Researcher: The target is a DUF3574 domain-containing protein from Sphingomonadales: MEYTHISRIYFGMAIPSGGAVSKEDWAAFEAENIAAYFPDGYTVLPAEGAWRDTDTGQTIHEPTIVVEVAHDGSAQTQAAIRIVATIYKTLFHQQAVMVQTARAEVGFI

The starting minibinder is: MDERIKKMFEELRENVSDVSLRIALHIYKVLEKLAKEKGAELYVEKISKEEYDEAVNSDDEGDYVYLRVRYRKGDEEETLYINARRR

Modeller: All structures are computed, and each effect reflects a model's assessment of the interface rather than a measurement.

Researcher: What does Lys38Leu/Asp60Ile do, in the binder's second helix and a loop?

Modeller: The variant is predicted to bind more weakly. Both charges give way to hydrophobic side chains, but neither design docks convincingly, so contacts offer no explanation. The starting design remains the parent sequence.

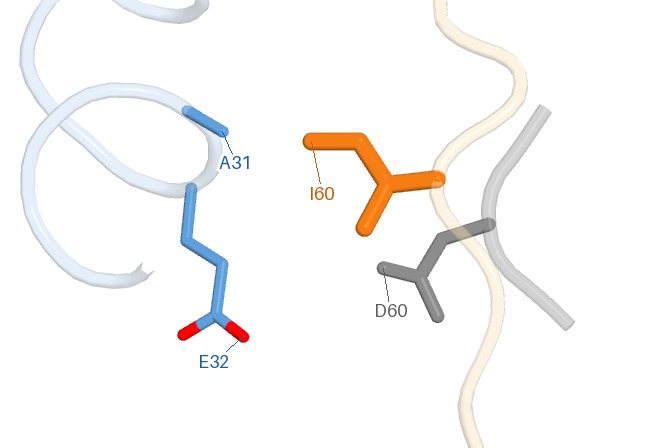
Asp60Ile near target Ala31 and Glu32, with the old binder overlaid on the new pose, the old side chain gray, the new orange and target residues blue. Here and below, any dashes link polar atoms that lie close in one sampled model; a bond that most other predictions lack is treated as absent in the text.

Researcher: And Lys38Arg/Tyr81Trp, reaching into the third strand?

Modeller: Predicted affinity increases, and this becomes the parent sequence. In the pose that emerges, Arg38 hydrogen-bonds to the backbone of target Thr90 and Leu91 and rests against Leu91. Trp81 only grazes target Ala79 and Ile83. Either replacement could be responsible.

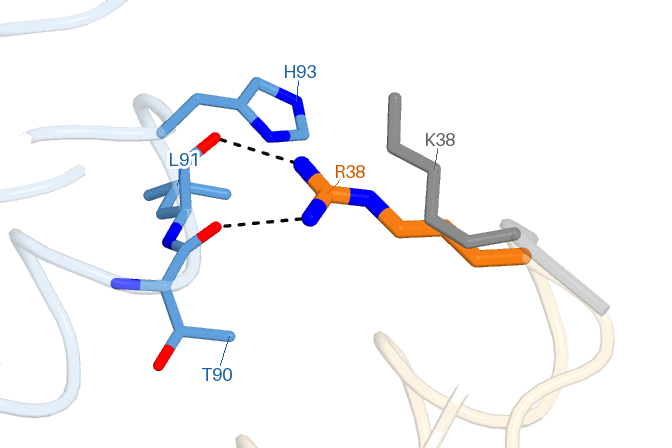
Lys38Arg beside target Thr90, Leu91 and His93.

Researcher: What about His26Glu/Asn83Arg?

Modeller: A weaker binder is expected, with no reliable pose. Helical His26 had hydrogen-bonded to target Asn33 and the Glu32 backbone and touched Tyr37, while third-strand Asn83 brushed target Ala75, Gln76 and Ala79. Glutamate may repel Glu32, or arginine may suit the alanines poorly.

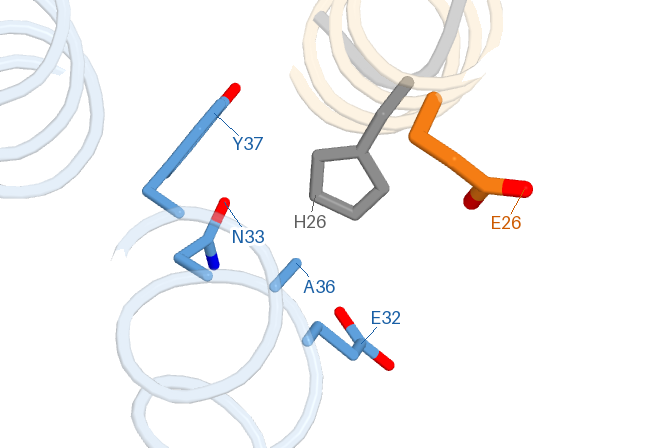
His26Glu overlaid on the earlier pose, near target Glu32, Asn33 and Tyr37.

Researcher: How does Arg38Gln fare?

Modeller: It is predicted to bind more weakly. Glutamine loses the backbone hydrogen bonds and only skims target His93, while binder Val30 loses contact with target Ile87. Arginine's reach and hydrogen-bond donors probably suit this helix end.

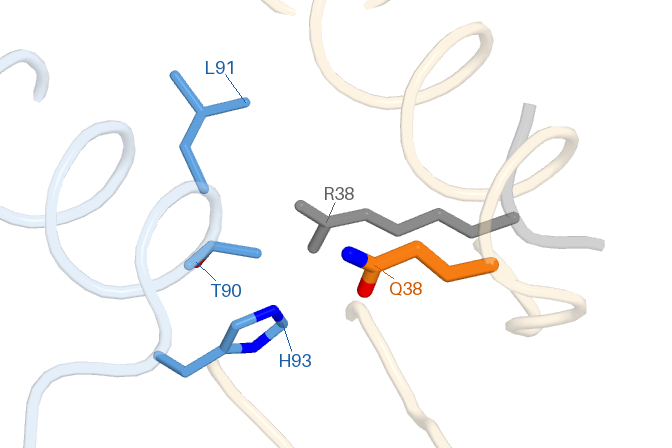
Arg38Gln beside target Thr90, Leu91 and His93.

Researcher: What follows from Ser20Val/Leu80Val?

Modeller: Predicted affinity is essentially unchanged. Helical position 20 has no persistent target contact either way, and valine, like leucine, sits against target Ile83 and Thr86 from the third strand. The parent sequence stays.

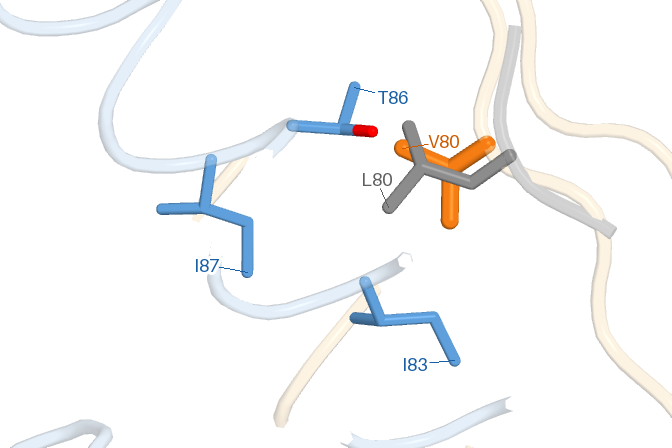
Leu80Val beside target Ile83, Thr86 and Ile87.

Researcher: And Asn83Leu?

Modeller: This is predicted to bind much more tightly and becomes the parent sequence. Where asparagine only brushed target Ala75, Gln76 and Ala79, leucine nestles against them, although binder His26 stops packing against target Glu32. The alanine methyl groups probably favor a nonpolar partner.

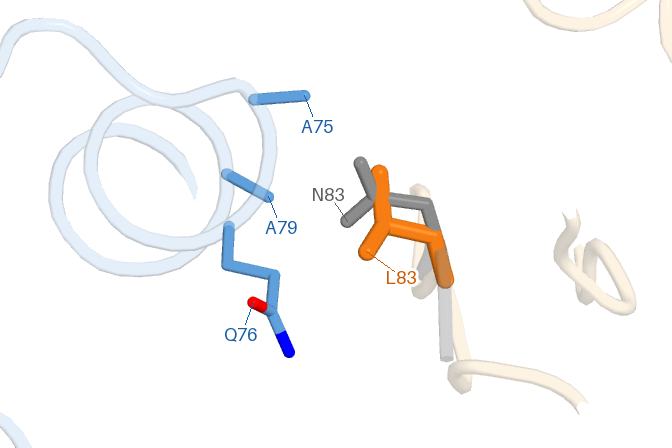
Asn83Leu beside target Ala75, Gln76 and Ala79.

Researcher: What does Asp63Val/Tyr64Phe do?

Modeller: Predicted affinity decreases sharply, and the docking becomes uncertain. Second-strand Tyr64 had leaned on target Gln76, while loop residue Asp63 had no lasting target contact. The tyrosine hydroxyl may matter, or the aspartate may support the loop.

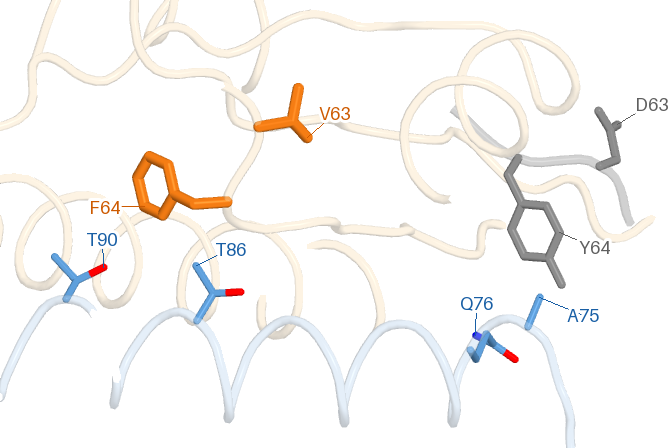
Asp63Val/Tyr64Phe overlaid on the earlier pose, with target Ala75, Gln76, Thr86 and Thr90.

Researcher: And Tyr71Arg, along that strand?

Modeller: By the model, it is far less likely to bind. Tyrosine's ring lay against target Thr90, and arginine leaves no dependable pose. A flexible, charged chain probably cannot substitute for that broad surface.

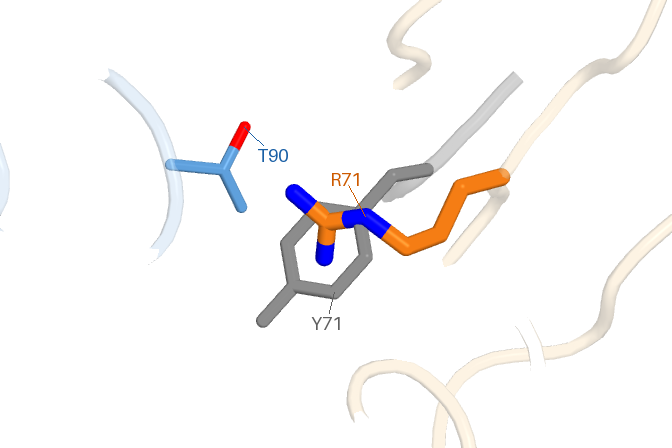
Tyr71Arg beside target Thr90.

Researcher: What about Arg85Ala, in the third strand?

Modeller: It is expected to bind about as well. Arginine's hydrogen bond to target Gln76 becomes a glancing contact, while binder Tyr64 gains contact with target Ala75. The bond seems dispensable, but the parent sequence keeps arginine.

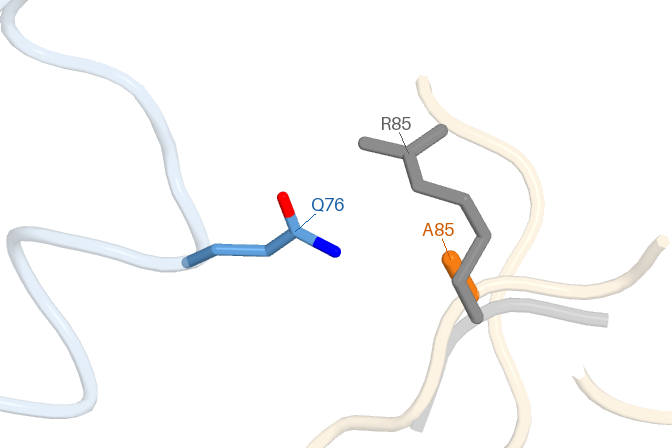
Arg85Ala beside target Gln76.

Researcher: How does Tyr71Val/Leu83Asp fare?

Modeller: A much weaker binder is expected, without a settled pose. The ring against target Thr90 goes, and a charge replaces the leucine against target Ala75, Gln76 and Ala79. Either change could be costly.

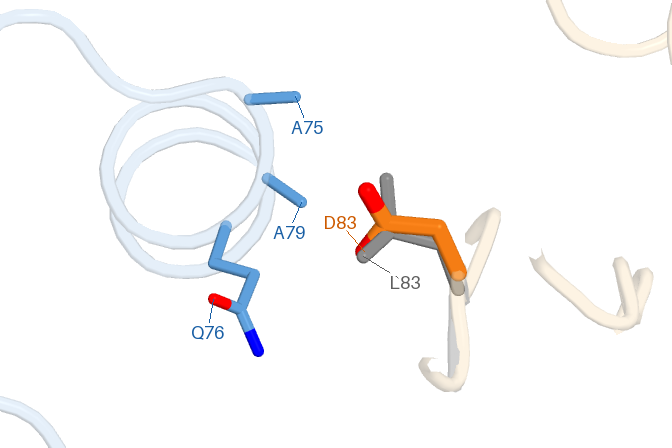
Leu83Asp overlaid on the earlier pose, near target Ala75, Gln76 and Ala79.

Researcher: And Tyr71His/Leu80Ile?

Modeller: Predicted affinity decreases steeply, with no trustworthy pose. Tyr71 had covered target Thr90, and Leu80 had met target Ile83, Thr86 and Ile87. Since position 80 tolerated valine earlier, the smaller, more polar histidine is the likelier cause, though it is not isolated.

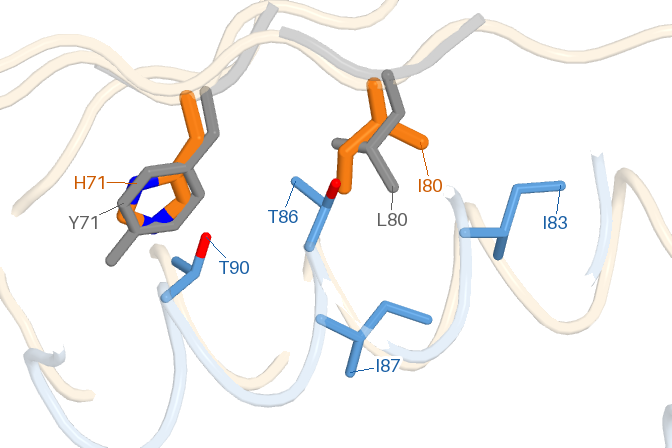
Tyr71His/Leu80Ile with target Ile83, Thr86, Ile87 and Thr90.

Researcher: What does Ile23Leu do in the second helix?

Modeller: Predicted affinity holds steady. Leucine retains the contact with target Tyr37 and adds a backbone hydrogen bond to it. However, binder His26 trades packing against Tyr37 for target Glu32, and binder Val30 loses target Ile87, perhaps offsetting that. Isoleucine stays.

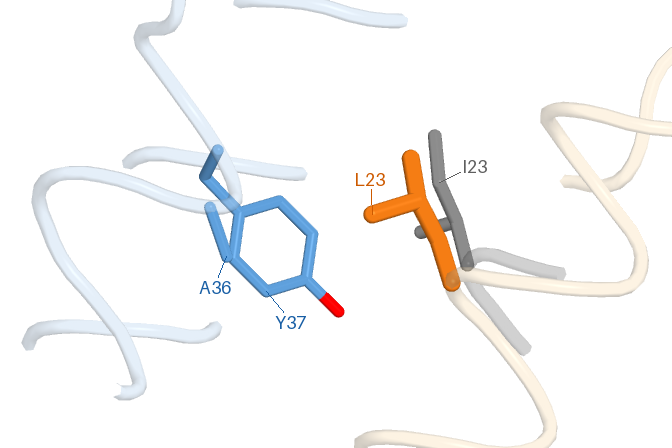
Ile23Leu beside target Ala36 and Tyr37.

Researcher: What about Glu78Asn/Trp81Tyr, both in the third strand?

Modeller: The variant is predicted to bind more weakly. Glutamate's salt bridge with target Lys89 gives way to hydrogen bonds with Lys89 and Thr90. Tyrosine grazes target Ile83 but no longer Ala79. The lost charge or the smaller ring could be responsible.

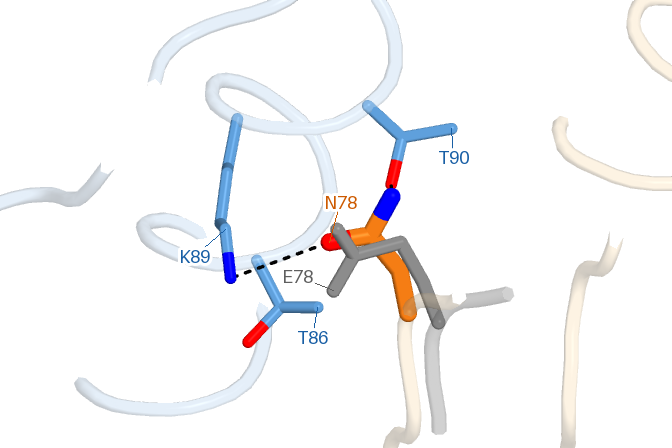
Glu78Asn beside target Thr86, Lys89 and Thr90.

Researcher: And Glu76Asp/Glu78Asp, on the same strand?

Modeller: It is much less likely to bind, by the model. Asp76 loses glutamate's faint contacts with target Thr90 and His93. Asp78 keeps the Lys89 salt bridge and hydrogen-bonds to Thr90, but packs against neither. Binder Val30 also leaves target Ile87. Preserving charge seems insufficient, though these modest shifts hardly explain so large a drop.

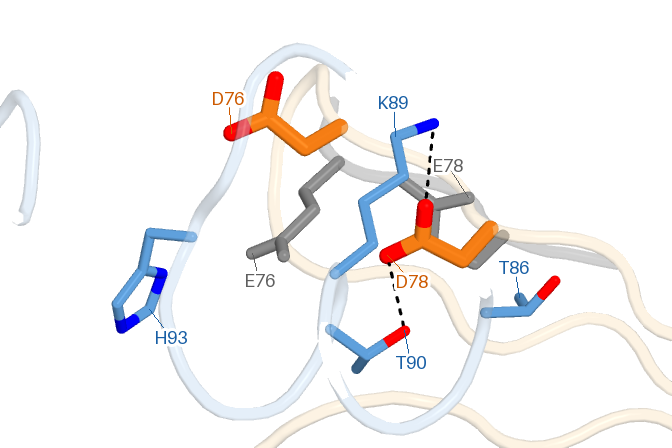
Glu76Asp/Glu78Asp with target Thr86, Lys89, Thr90 and His93.

Researcher: What follows from Ile23Leu/Ile27Ala/Glu78Asn?

Modeller: Predicted affinity increases greatly, making this the parent sequence. Leu23 again makes its backbone hydrogen bond to target Tyr37, and Asn78 bonds to target Lys89 and Thr90. Helical Ile27 had pressed against target Tyr37 and Ile83, whereas alanine only skims those and Ile87. Binder His26 gains a hydrogen bond to target Asn33, while Arg38 stops packing against Leu91. Less bulk at 27 may let the helix settle better, but no variant isolates that replacement.

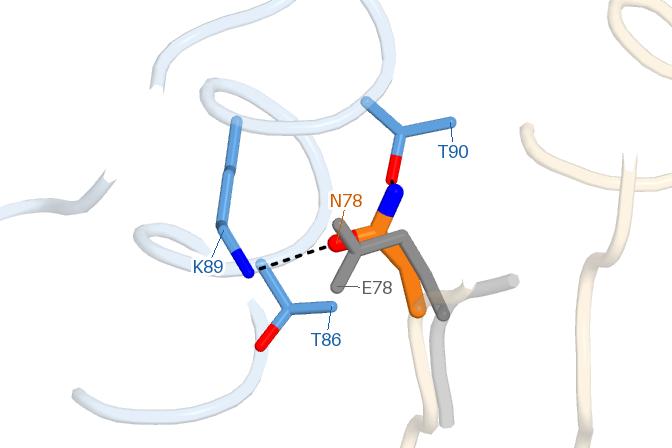
Glu78Asn with target Thr86, Lys89 and Thr90.

Researcher: And Asn78His?

Modeller: It is expected to be an equally strong binder. Histidine lies against target Lys89 and Thr90 without asparagine's hydrogen bonds, so ring contact may compensate. Asparagine is retained.

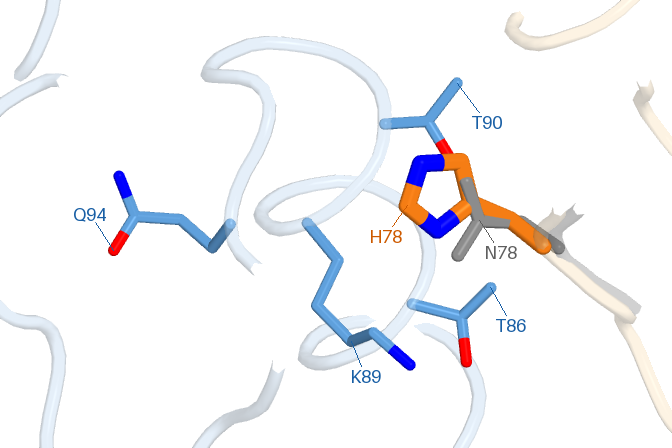
Asn78His beside target Thr86, Lys89, Thr90 and Gln94.

Researcher: How does Arg85Glu fare?

Modeller: Predicted affinity hardly moves, and arginine stays. The hydrogen bond to target Gln76 dwindles to a light touch. As with alanine, this suggests that neither the bond nor the charge matters much.

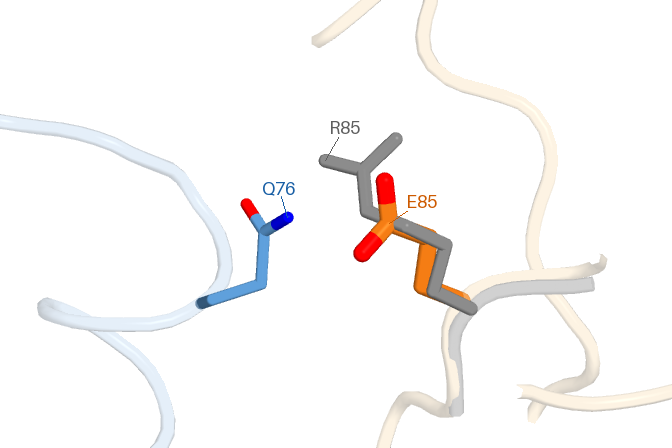
Arg85Glu beside target Gln76.

Researcher: What about Ala27Met/Leu31Gln/Glu76Arg?

Modeller: The variant is predicted to bind far more weakly, with no credible pose. Methionine may crowd target Tyr37, Ile83 and Ile87, which alanine skimmed. Helical Leu31 had no stable target contact but may support the fold, and arginine reverses the charge near target Thr90 and His93. Their effects cannot be separated.

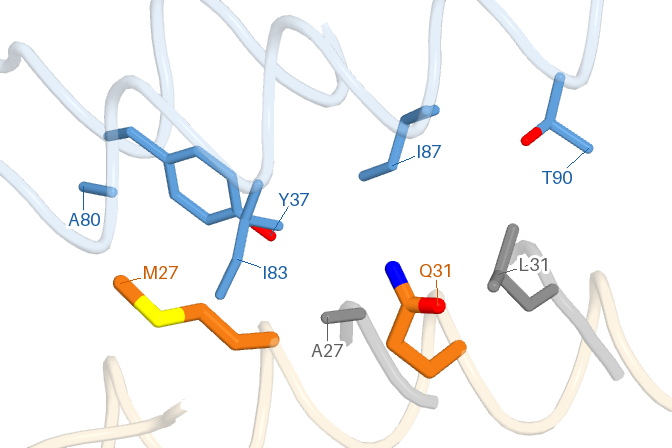
Ala27Met/Leu31Gln with target Tyr37, Ile83, Ile87 and Thr90.

Researcher: Which design is best overall?

Modeller: The one carrying Ile23Leu/Ile27Ala/Lys38Arg/Glu78Asn/Tyr81Trp/Asn83Leu, which has a confidently modelled interface and is predicted to bind far more tightly than the start: MDERIKKMFEELRENVSDVSLRLALHAYKVLEKLAKERGAELYVEKISKEEYDEAVNSDDEGDYVYLRVRYRKGDEENTLWILARRR

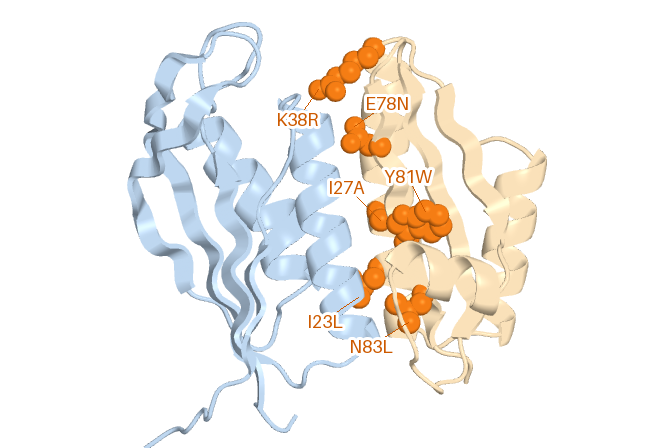
The final complex, with the target pale blue, the binder pale orange and side chains differing from the start as orange spheres.

Researcher: What does this target want from a binder?

Modeller: The predictions favor nonpolar contact along the target helix from Ala75 to Leu91, with hydrogen bonds around it. The clearest preferences are binder Leu83 by target Ala75, Tyr71 against Thr90, and Arg38 reaching the Thr90 and Leu91 backbone. Binder Val30, Leu34 and an aliphatic residue at 80 meet target Ile87, Leu91 and Ile83, respectively. Alongside, binder Leu23 and His26 engage target Tyr37, with His26 also bonding to Glu32 and Asn33, and binder Tyr52 and Val56 meet target Arg82. With leucine at 23 and alanine at 27, position 78 accepts asparagine or histidine, and position 85 appears permissive.

The predictions disfavor glutamine at 38 and losing tyrosine at 71. From combined replacements only, they also caution against charge at 83, glutamate at 26, bulk at 27, changing Asp63 and Tyr64 together, and shortening both glutamates at 76 and 78.